Editing a nanobody against a Bacteroidota nucleotidyltransferase domain protein

The target, a polymerase beta nucleotidyltransferase domain-containing protein from Bacteroidota (possibly one domain of it): MNKNLNVGLSSCDLESIVKIIKQCSKVNEVILFGSRAKGTFSNGSDIDIALKGENILLNDVLDLSIELEGLNLPYKFDLIIFNRIKEKALIEHISRVGISL

The starting nanobody: QVQLQESGGGLVQPGGSLRLSCAASGFTFSEYPMYWVRQAPEKGLEWVSTIRSDGGRTYYKDSVKGRFTVSRDNAKNTLYLQMNSLKPEDAAQYYCAKDREGRVYIDAGARGFDYRGQGTQVTVSS

Predicted starting complex, target first:
Amino acid sequence: MNKNLNVGLSSCDLESIVKIIKQCSKVNEVILFGSRAKGTFSNGSDIDIALKGENILLNDVLDLSIELEGLNLPYKFDLIIFNRIKEKALIEHISRVGISL
Amino acid sequence: QVQLQESGGGLVQPGGSLRLSCAASGFTFSEYPMYWVRQAPEKGLEWVSTIRSDGGRTYYKDSVKGRFTVSRDNAKNTLYLQMNSLKPEDAAQYYCAKDREGRVYIDAGARGFDYRGQGTQVTVSS
């Protein structure tokens, strides 16, 4: 992971987030998107993450959300399964500006 | 087409109980976590409870823990909310909800769901 990313999160926080998500063996790529990836974030902006992988289930994402809440960070997480996105504009946004973590 | 239809609301005194139901159709209910949310007058949507698709884990807003129980019957495509020890602050329009396409939150608020029913009114009066 690139520790010098300017996305408004400390490298310690980013490392903790990625470590939790990667515990799910189905996930093979963690992509930051949204305002933090575009550089338009504020201090309270959500952490928008797209998950790429094989056979990721909605229960897997719910379980990851629970573990991420356990970090007690002052952020809300928005996790999505990339392969289930039907909204074309969102797919294009993630492909264009997404940052692989 | 996703359809969600809530029922079981009504008027109850403080300390009373109600059981809400939500009939689901138009999707494979057993594959989705489901949510209860509520909206009081002049307030935004407030998350109440979440249940895993298999019913294996349940989650609650702190103010309802120990009083509310979410459950589901996947054979009947039905979600339930048992509400005990009701308080005036629980009065609201209650909705069952399904998450956005591919997005899942434990505490899906107004931003966290694309689909909800018409709701069922819970009124608590002394």
């Amino acid at each position: 992971m690139n520790k010098n990313l300017n996305v408004g999160l400390s490298s310690c926080d980013l490392e903790s987030i990625v470590k939790i998500i990667k515990q799910c063996s189905k996930v093979n790529e963690v992509i930051l998107f949204g305002s933090r990836a575009k550089g338009t974030f504020s201090n309270g902006s959500d952490i928008d993450i797209a998950l790429k992988g094989e056979n990721i289930l909605l229960n897997d994402v719910l379980d990851l959300s629970i573990e991420l809440e356990g970090l007690n960070l002052p952020y809300k997480f928005d996790l999505i399964i990339f392969n289930r996105i039907k909204e074309k504009a969102l797919i294009e946004h993630i492909s264009r500006v997404g940052i692989s973590l | 087409q996703v359809q969600l239809q809530e029922s079981g609301g009504g008027l109850v005194q403080p300390g009373g109980s109600l059981r809400l139901s939500c009939a689901a159709s138009g999707f494979t209910f057993s594959e989705y976590p489901m949510y209860w949310v509520r909206q009081a007058p002049e307030k935004g949507l407030e998350w109440v409870s979440t249940i895993r698709s298999d019913g294996g884990r349940t989650y609650y807003k702190d103010s309802v823990k120990g009083r509310f129980t979410v459950s589901r019957d996947n054979a009947k495509n039905t979600l339930y909310l048992q509400m005990n020890s009701l308080k005036p602050e629980d009065a609201a329009q209650y909705y069952c909800a399904k998450d956005r396409e591919g997005r899942v939150y434990i505490d899906a608020g107004a931003r966290g769901f694309d689909y909800r029913g018409q709701g069922t009114q819970v009124t608590v009066s002394s």

The site includes a target helix, where Leu58, Val61, Leu62 and Ile66 form a hydrophobic patch beside Asn59 and Asp63, and a strand carrying Asp78 to Ile81. The nanobody meets it with its binding loops, CDR1, CDR2 and CDR3. Numbering is sequential along each chain and follows no antibody scheme.

All structures and binding outcomes here are computed predictions, with nothing measured in an assay. Each trial edits the best design so far, called the parent sequence, and is compared with it. Edits carry forward only where stated.

In CDR2, Ser53 hydrogen-bonds to target Asn59, which Asp54 only grazes. What follows from changing serine 53 to aspartate and aspartate 54 to glutamate? The pair ranks worse, and no reliable binding arrangement emerges. Disturbed bonding to Asn59 is a possible cause, but neither edit is isolated.

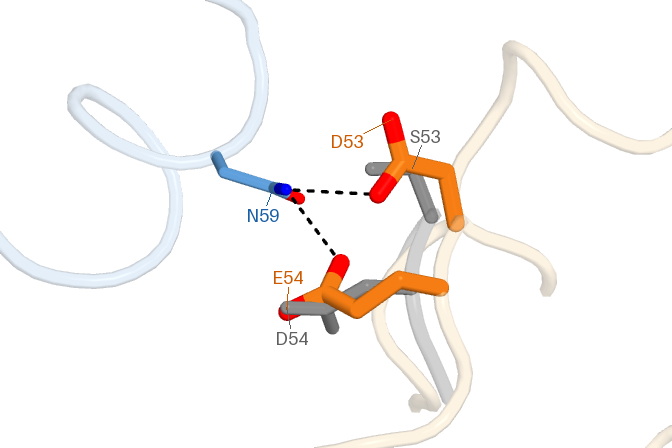
Serine 53 to aspartate and aspartate 54 to glutamate near target Asn59, with old side chains gray, new ones orange and target residues blue. Only one of the repeated predictions is pictured each time, with dashes for its possible hydrogen bonds; the text follows the consensus of the predictions, so the two can differ.

Given its faint contact with target Asn59, what happens on changing aspartate 54 to isoleucine? Predicted affinity falls, and the nanobody's placement is uncertain. Aspartate often stabilizes turns, so it may serve the shape of CDR2.

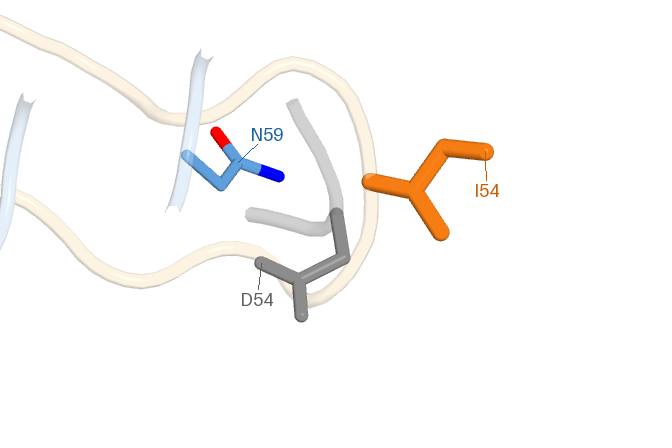
Aspartate 54 to isoleucine, near target Asn59.

Arg100 in CDR3 has no consistent target contact. How does arginine 100 to lysine fare? It ranks about the same. Lysine keeps the charge and likewise finds no stable partner. Elsewhere, binder Tyr59 gains a hydrogen bond to target Asp63, while some CDR3 packing is lost.

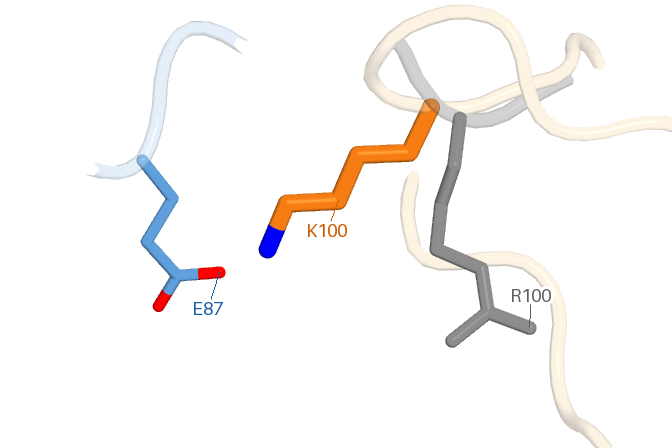
Arginine 100 to lysine, with target Glu87.

Gly102 in CDR3 hydrogen-bonds backbone to backbone with target Ile81. What does glycine 102 to asparagine do? It brings a predicted gain and enters the parent sequence. Asparagine keeps that bond and rests against target Ile80 and Arg84, while the backbone of binder Glu101 gains a hydrogen bond to Arg84. The side chain probably fills space that glycine leaves empty.

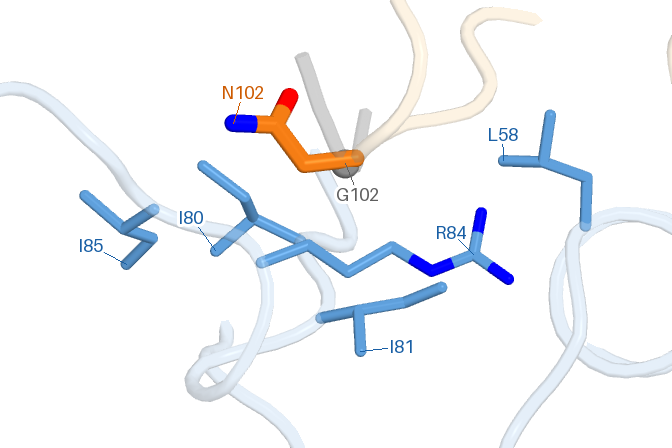
Glycine 102 to asparagine, among target Ile80, Ile81 and Arg84.

Besides that bond to Arg84, binder Glu101 forms a salt bridge with target Lys86. What is the effect of glutamate 101 to aspartate? The edit is predicted to be harmless, with no clear gain. These interactions persist, suggesting that the shorter acid reaches well enough.

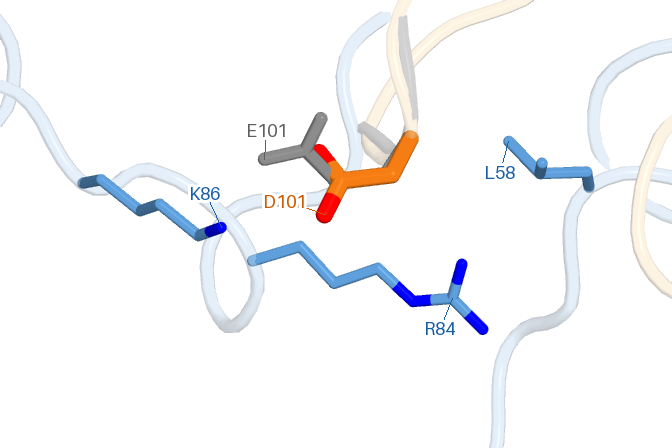
Glutamate 101 to aspartate, beside target Arg84 and Lys86.

Binder Ser53 bonds to target Asn59, and binder Asn102 contacts target Ile80, Ile81 and Arg84. What if serine 53 to histidine accompanies asparagine 102 to aspartate? The predicted loss is large, with no dependable complex to inspect. Either the bulky ring or the new charge could be responsible.

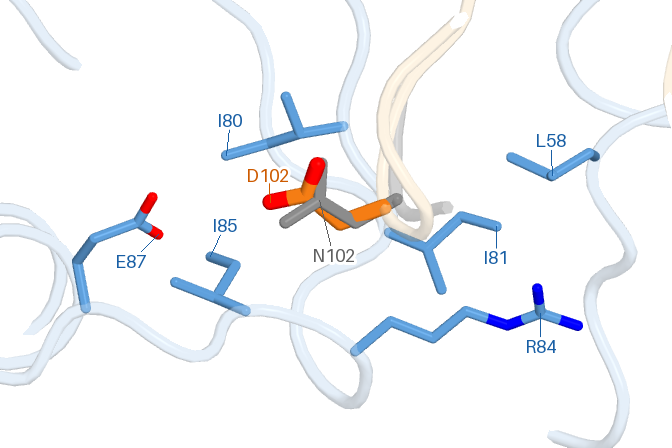
Asparagine 102 to aspartate, among target Ile80, Ile81, Arg84 and Glu87.

Ile51 in CDR2 brushes target Leu62, and binder Arg100 now brushes target Leu58. How do isoleucine 51 to leucine and arginine 100 to lysine fare together? They rank better, and both join the parent sequence. Leu51 has no consistent target contact, while Lys100 forms a salt bridge with target Glu87. Binder Arg103 loses its bridge to target Asp78. The new bridge may help, but lysine alone is neutral in the earlier trial, so neither edit can take sole credit.

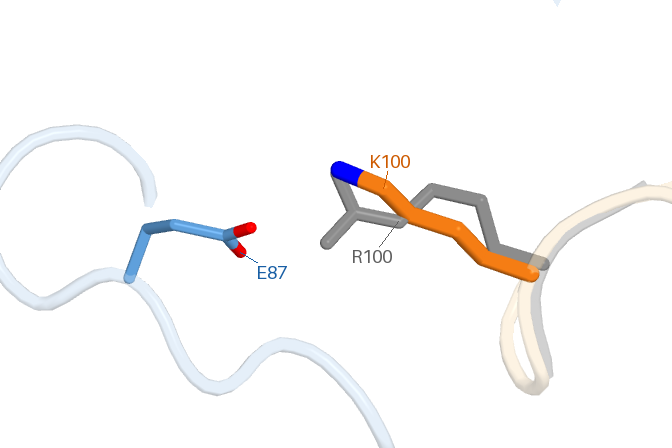
Arginine 100 to lysine, shown with target Glu87.

Val104 in CDR3 sits against target Val61 and Leu62. What comes of valine 104 to glutamate? Predicted affinity falls sharply. The nanobody shifts, Glu104 merely skims target Glu87, and the backbone bond to target Ile81 disappears. Burying a charge against the hydrophobic patch is probably too costly.

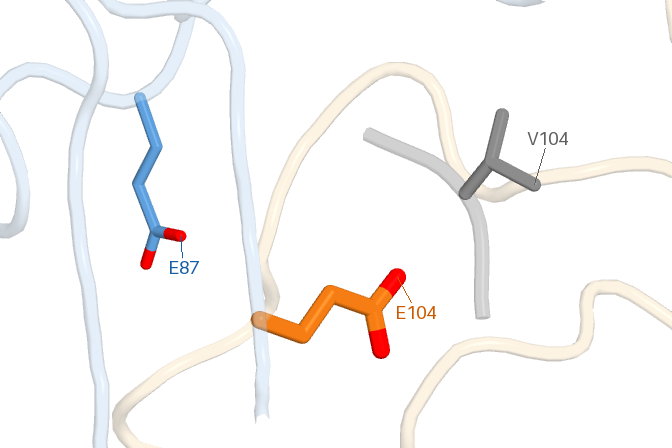
Valine 104 to glutamate near target Glu87, with the old binder laid onto the new pose.

Binder Asn102 bonds to target Ile81 and leans on Arg84. What does reverting asparagine 102 to glycine do in this parent sequence? It ranks far worse. Glycine makes only glancing contacts, and the salt bridges of binder Lys100 and Glu101 vanish. Its flexibility may loosen this stretch of CDR3.

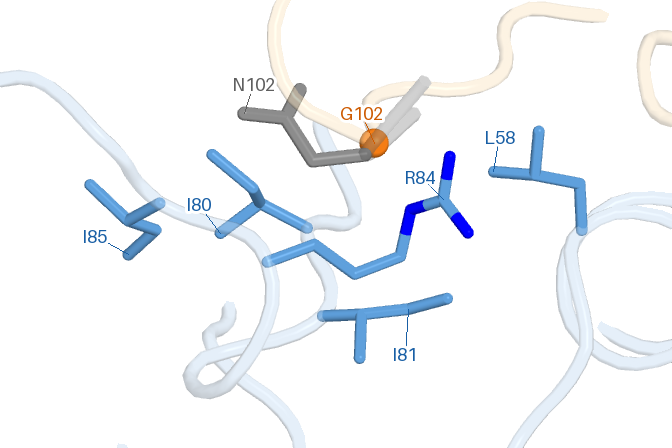
Asparagine 102 to glycine, among target Ile80, Ile81 and Arg84.

Starting from the same contacts with target Ile81 and Arg84, how does asparagine 102 to threonine compare? It is predicted to be harmful. Threonine keeps those contacts and also meets target Ile80, so the contacts do not explain the loss. Branching next to the backbone may suit this loop less well.

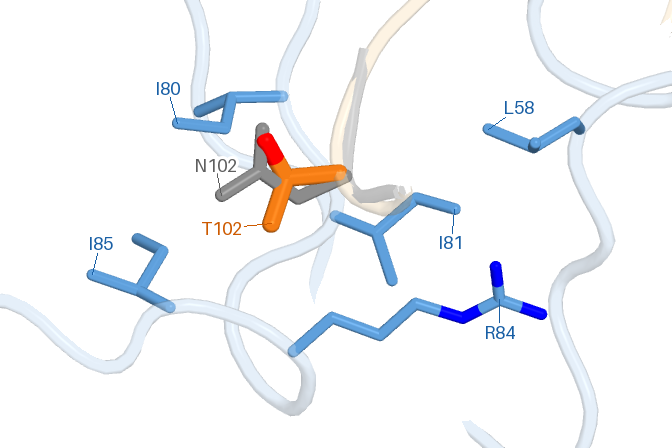
Asparagine 102 to threonine, among target Ile80, Ile81 and Arg84.

Pro33 in CDR1 lies against target Leu58 and Leu62, while Arg52 in CDR2 touches target Asn59 and forms a salt bridge with Asp63. What about proline 33 to alanine with arginine 52 to tyrosine? The pair ranks far worse and cannot be placed with confidence. Both edits alter residues that meet the helix, and this trial alone cannot separate them.

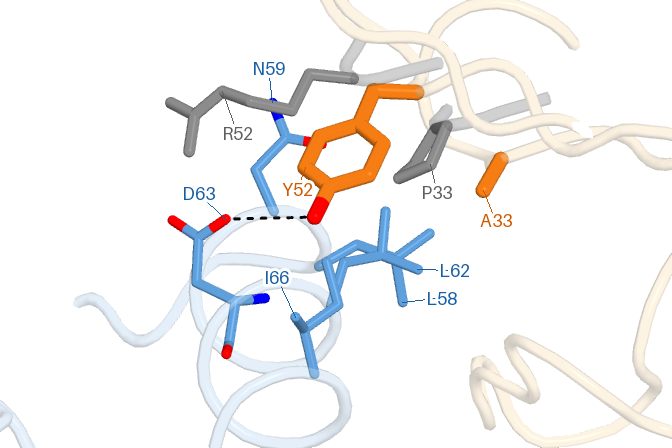
Proline 33 to alanine and arginine 52 to tyrosine, along target Leu58, Asn59, Leu62 and Asp63.

Ile106 in CDR3 contacts target Ser65, Ile66 and Glu69. What does isoleucine 106 to methionine change? Predicted affinity stays about level. Methionine trades target Ile66 for Phe77 and keeps the others, suggesting room for different hydrophobic shapes.

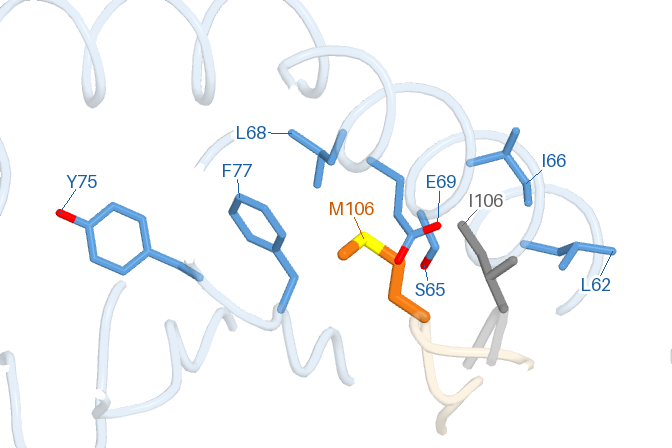
Isoleucine 106 to methionine, near target Ser65, Ile66, Glu69 and Phe77.

Where binder Asn102 meets target Ile81 and Arg84, what follows from asparagine 102 to isoleucine? The result is a large predicted loss. Isoleucine keeps those contacts and reaches target Ile85, but the salt bridges from binder Lys100 to target Glu87 and binder Arg111 to target Asp78 are lost. Like threonine, it branches near the backbone and may distort the loop.

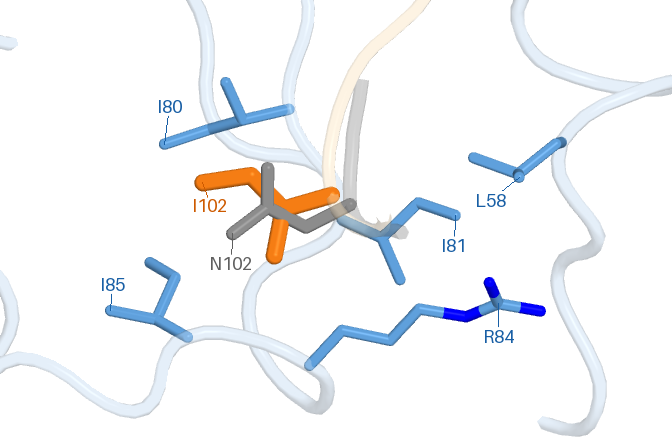
Asparagine 102 to isoleucine, among target Ile81, Arg84 and Ile85.

Glu31 in CDR1 only grazes target Leu58. How does glutamate 31 to serine rank? It comes out about the same. Serine's contact is equally faint, so this side chain probably contributes little.

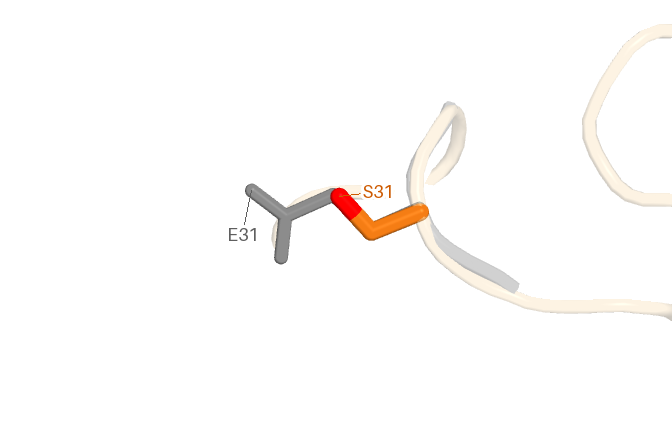
Glutamate 31 to serine, with no target residue close enough to draw.

Binder Asp54 still lies at the fringe of target Asn59. What is the effect of aspartate 54 to arginine? Predicted affinity drops steeply, leaving no trustworthy arrangement. Taken with the isoleucine trial, this suggests that CDR2 depends on aspartate's short, acidic side chain.

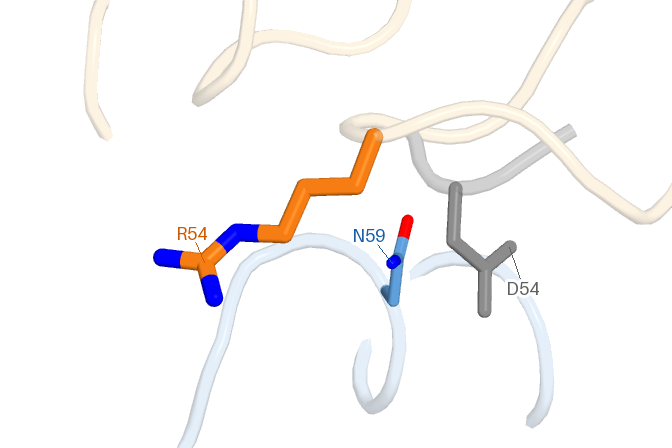
Aspartate 54 to arginine, near target Asn59.

In CDR3, Asn102 contacts target Ile81 and Arg84, whereas Ala108 has no regular target partner. How do asparagine 102 to valine and alanine 108 to glycine fare? They rank far worse, with the binding geometry unresolved. Valine fits the pattern of branched residues at 102, but added flexibility at 108 could also contribute.

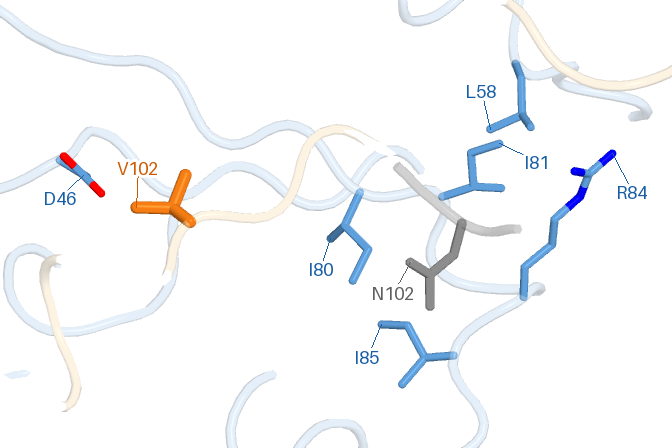
Asparagine 102 to valine near target Ile80, Ile81 and Arg84, with the variant laid onto the earlier design's pose.

Binder Arg52 touches target Asn59 and pairs with Asp63. What does arginine 52 to tyrosine do alone? Predicted affinity rises, and the edit joins the parent sequence. Tyrosine lies across target Asn59, Leu62, Asp63 and Ile66 and hydrogen-bonds to Asp63, while binder Arg103 regains its bridge to target Asp78. Tyrosine seems to suit both the hydrophobic patch and its polar edge. This also implicates proline 33 to alanine in the earlier paired loss.

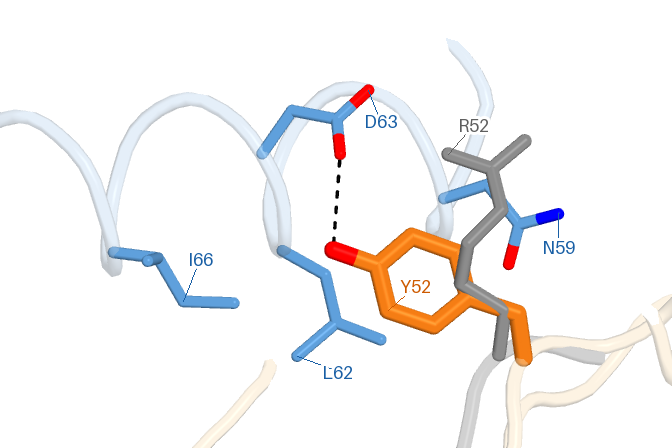
Arginine 52 to tyrosine, with target Asn59, Leu62, Asp63 and Ile66.

Binder Val104 now nestles among target Leu58, Val61 and Leu62. What happens with valine 104 to tryptophan? It is predicted to be very harmful. Tryptophan keeps Leu58 and Val61 but loses Leu62. Binder Lys100 loses its salt bridge, and binder Asp107 approaches the like charge of target Glu69. The ring is probably too large for this space.

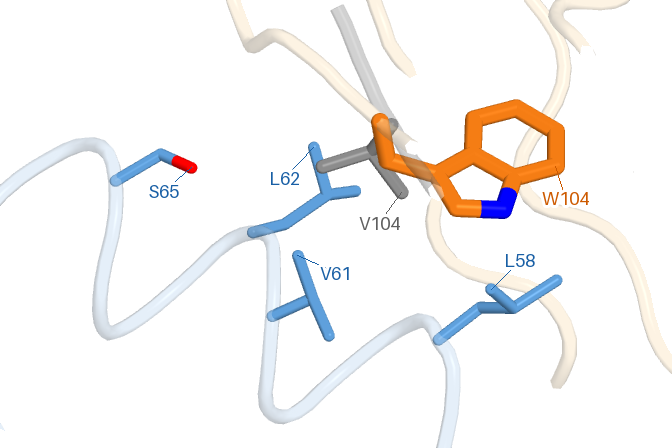
Valine 104 to tryptophan, among target Leu58, Val61, Leu62 and Ser65.

Binder Tyr52 spans the target helix from Asn59 to Ile66 and hydrogen-bonds to Asp63. How does tyrosine 52 to phenylalanine compare? It ranks far worse. The ring still meets target Leu62 and Ile66 but loses Asn59 and Asp63. Arginine and tyrosine both engage Asp63, so a polar partner for it appears important here.

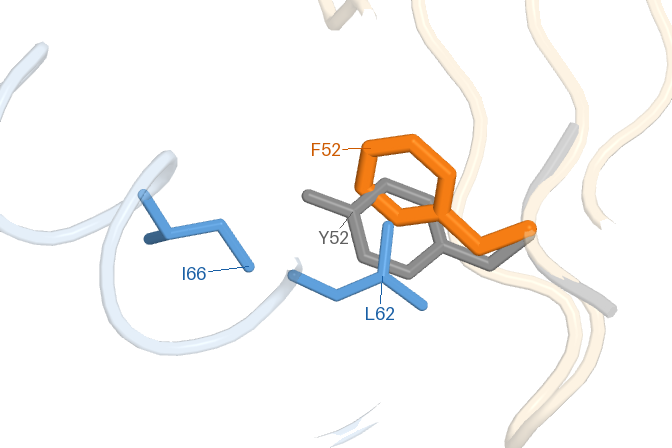
Tyrosine 52 to phenylalanine near target Leu62 and Ile66, with the old binder laid onto the new pose.

The best design carries isoleucine 51 to leucine, arginine 52 to tyrosine, arginine 100 to lysine and glycine 102 to asparagine. It ranks far better than the start, and its interface is predicted with moderate confidence.

Its sequence: QVQLQESGGGLVQPGGSLRLSCAASGFTFSEYPMYWVRQAPEKGLEWVSTLYSDGGRTYYKDSVKGRFTVSRDNAKNTLYLQMNSLKPEDAAQYYCAKDKENRVYIDAGARGFDYRGQGTQVTVSS

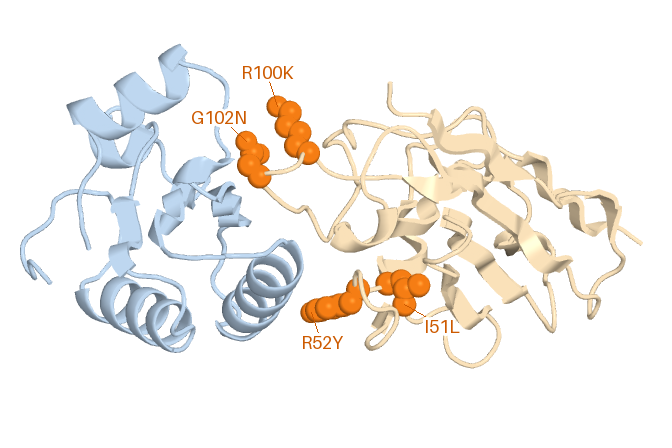
The whole final complex, with the target pale blue, the binder pale orange and side chains that differ from the start as orange spheres.

Along the target helix, the predictions favor compact hydrophobic residues, binder Pro33 and Val104, against target Leu58 and Leu62, with isoleucine or methionine at binder position 106. At position 52 they favor tyrosine, whose ring covers the patch while its hydroxyl can bond to target Asp63. Binder Ser53 supplies hydrogen bonding to target Asn59.

Along the strand and beyond, they favor asparagine at binder position 102, with its backbone bonded to target Ile81 and its side chain against Arg84. Complementary charges surround it: binder Lys100 with target Glu87, an acid at 101 with target Lys86, and binder Arg103 with target Asp78.

In the binder, the predictions argue against glycine or residues branched near the backbone at 102, an acid or a bulky ring at 104, removing the hydroxyl at 52, and probably alanine at 33. They also favor keeping Asp54, even though it scarcely meets the target.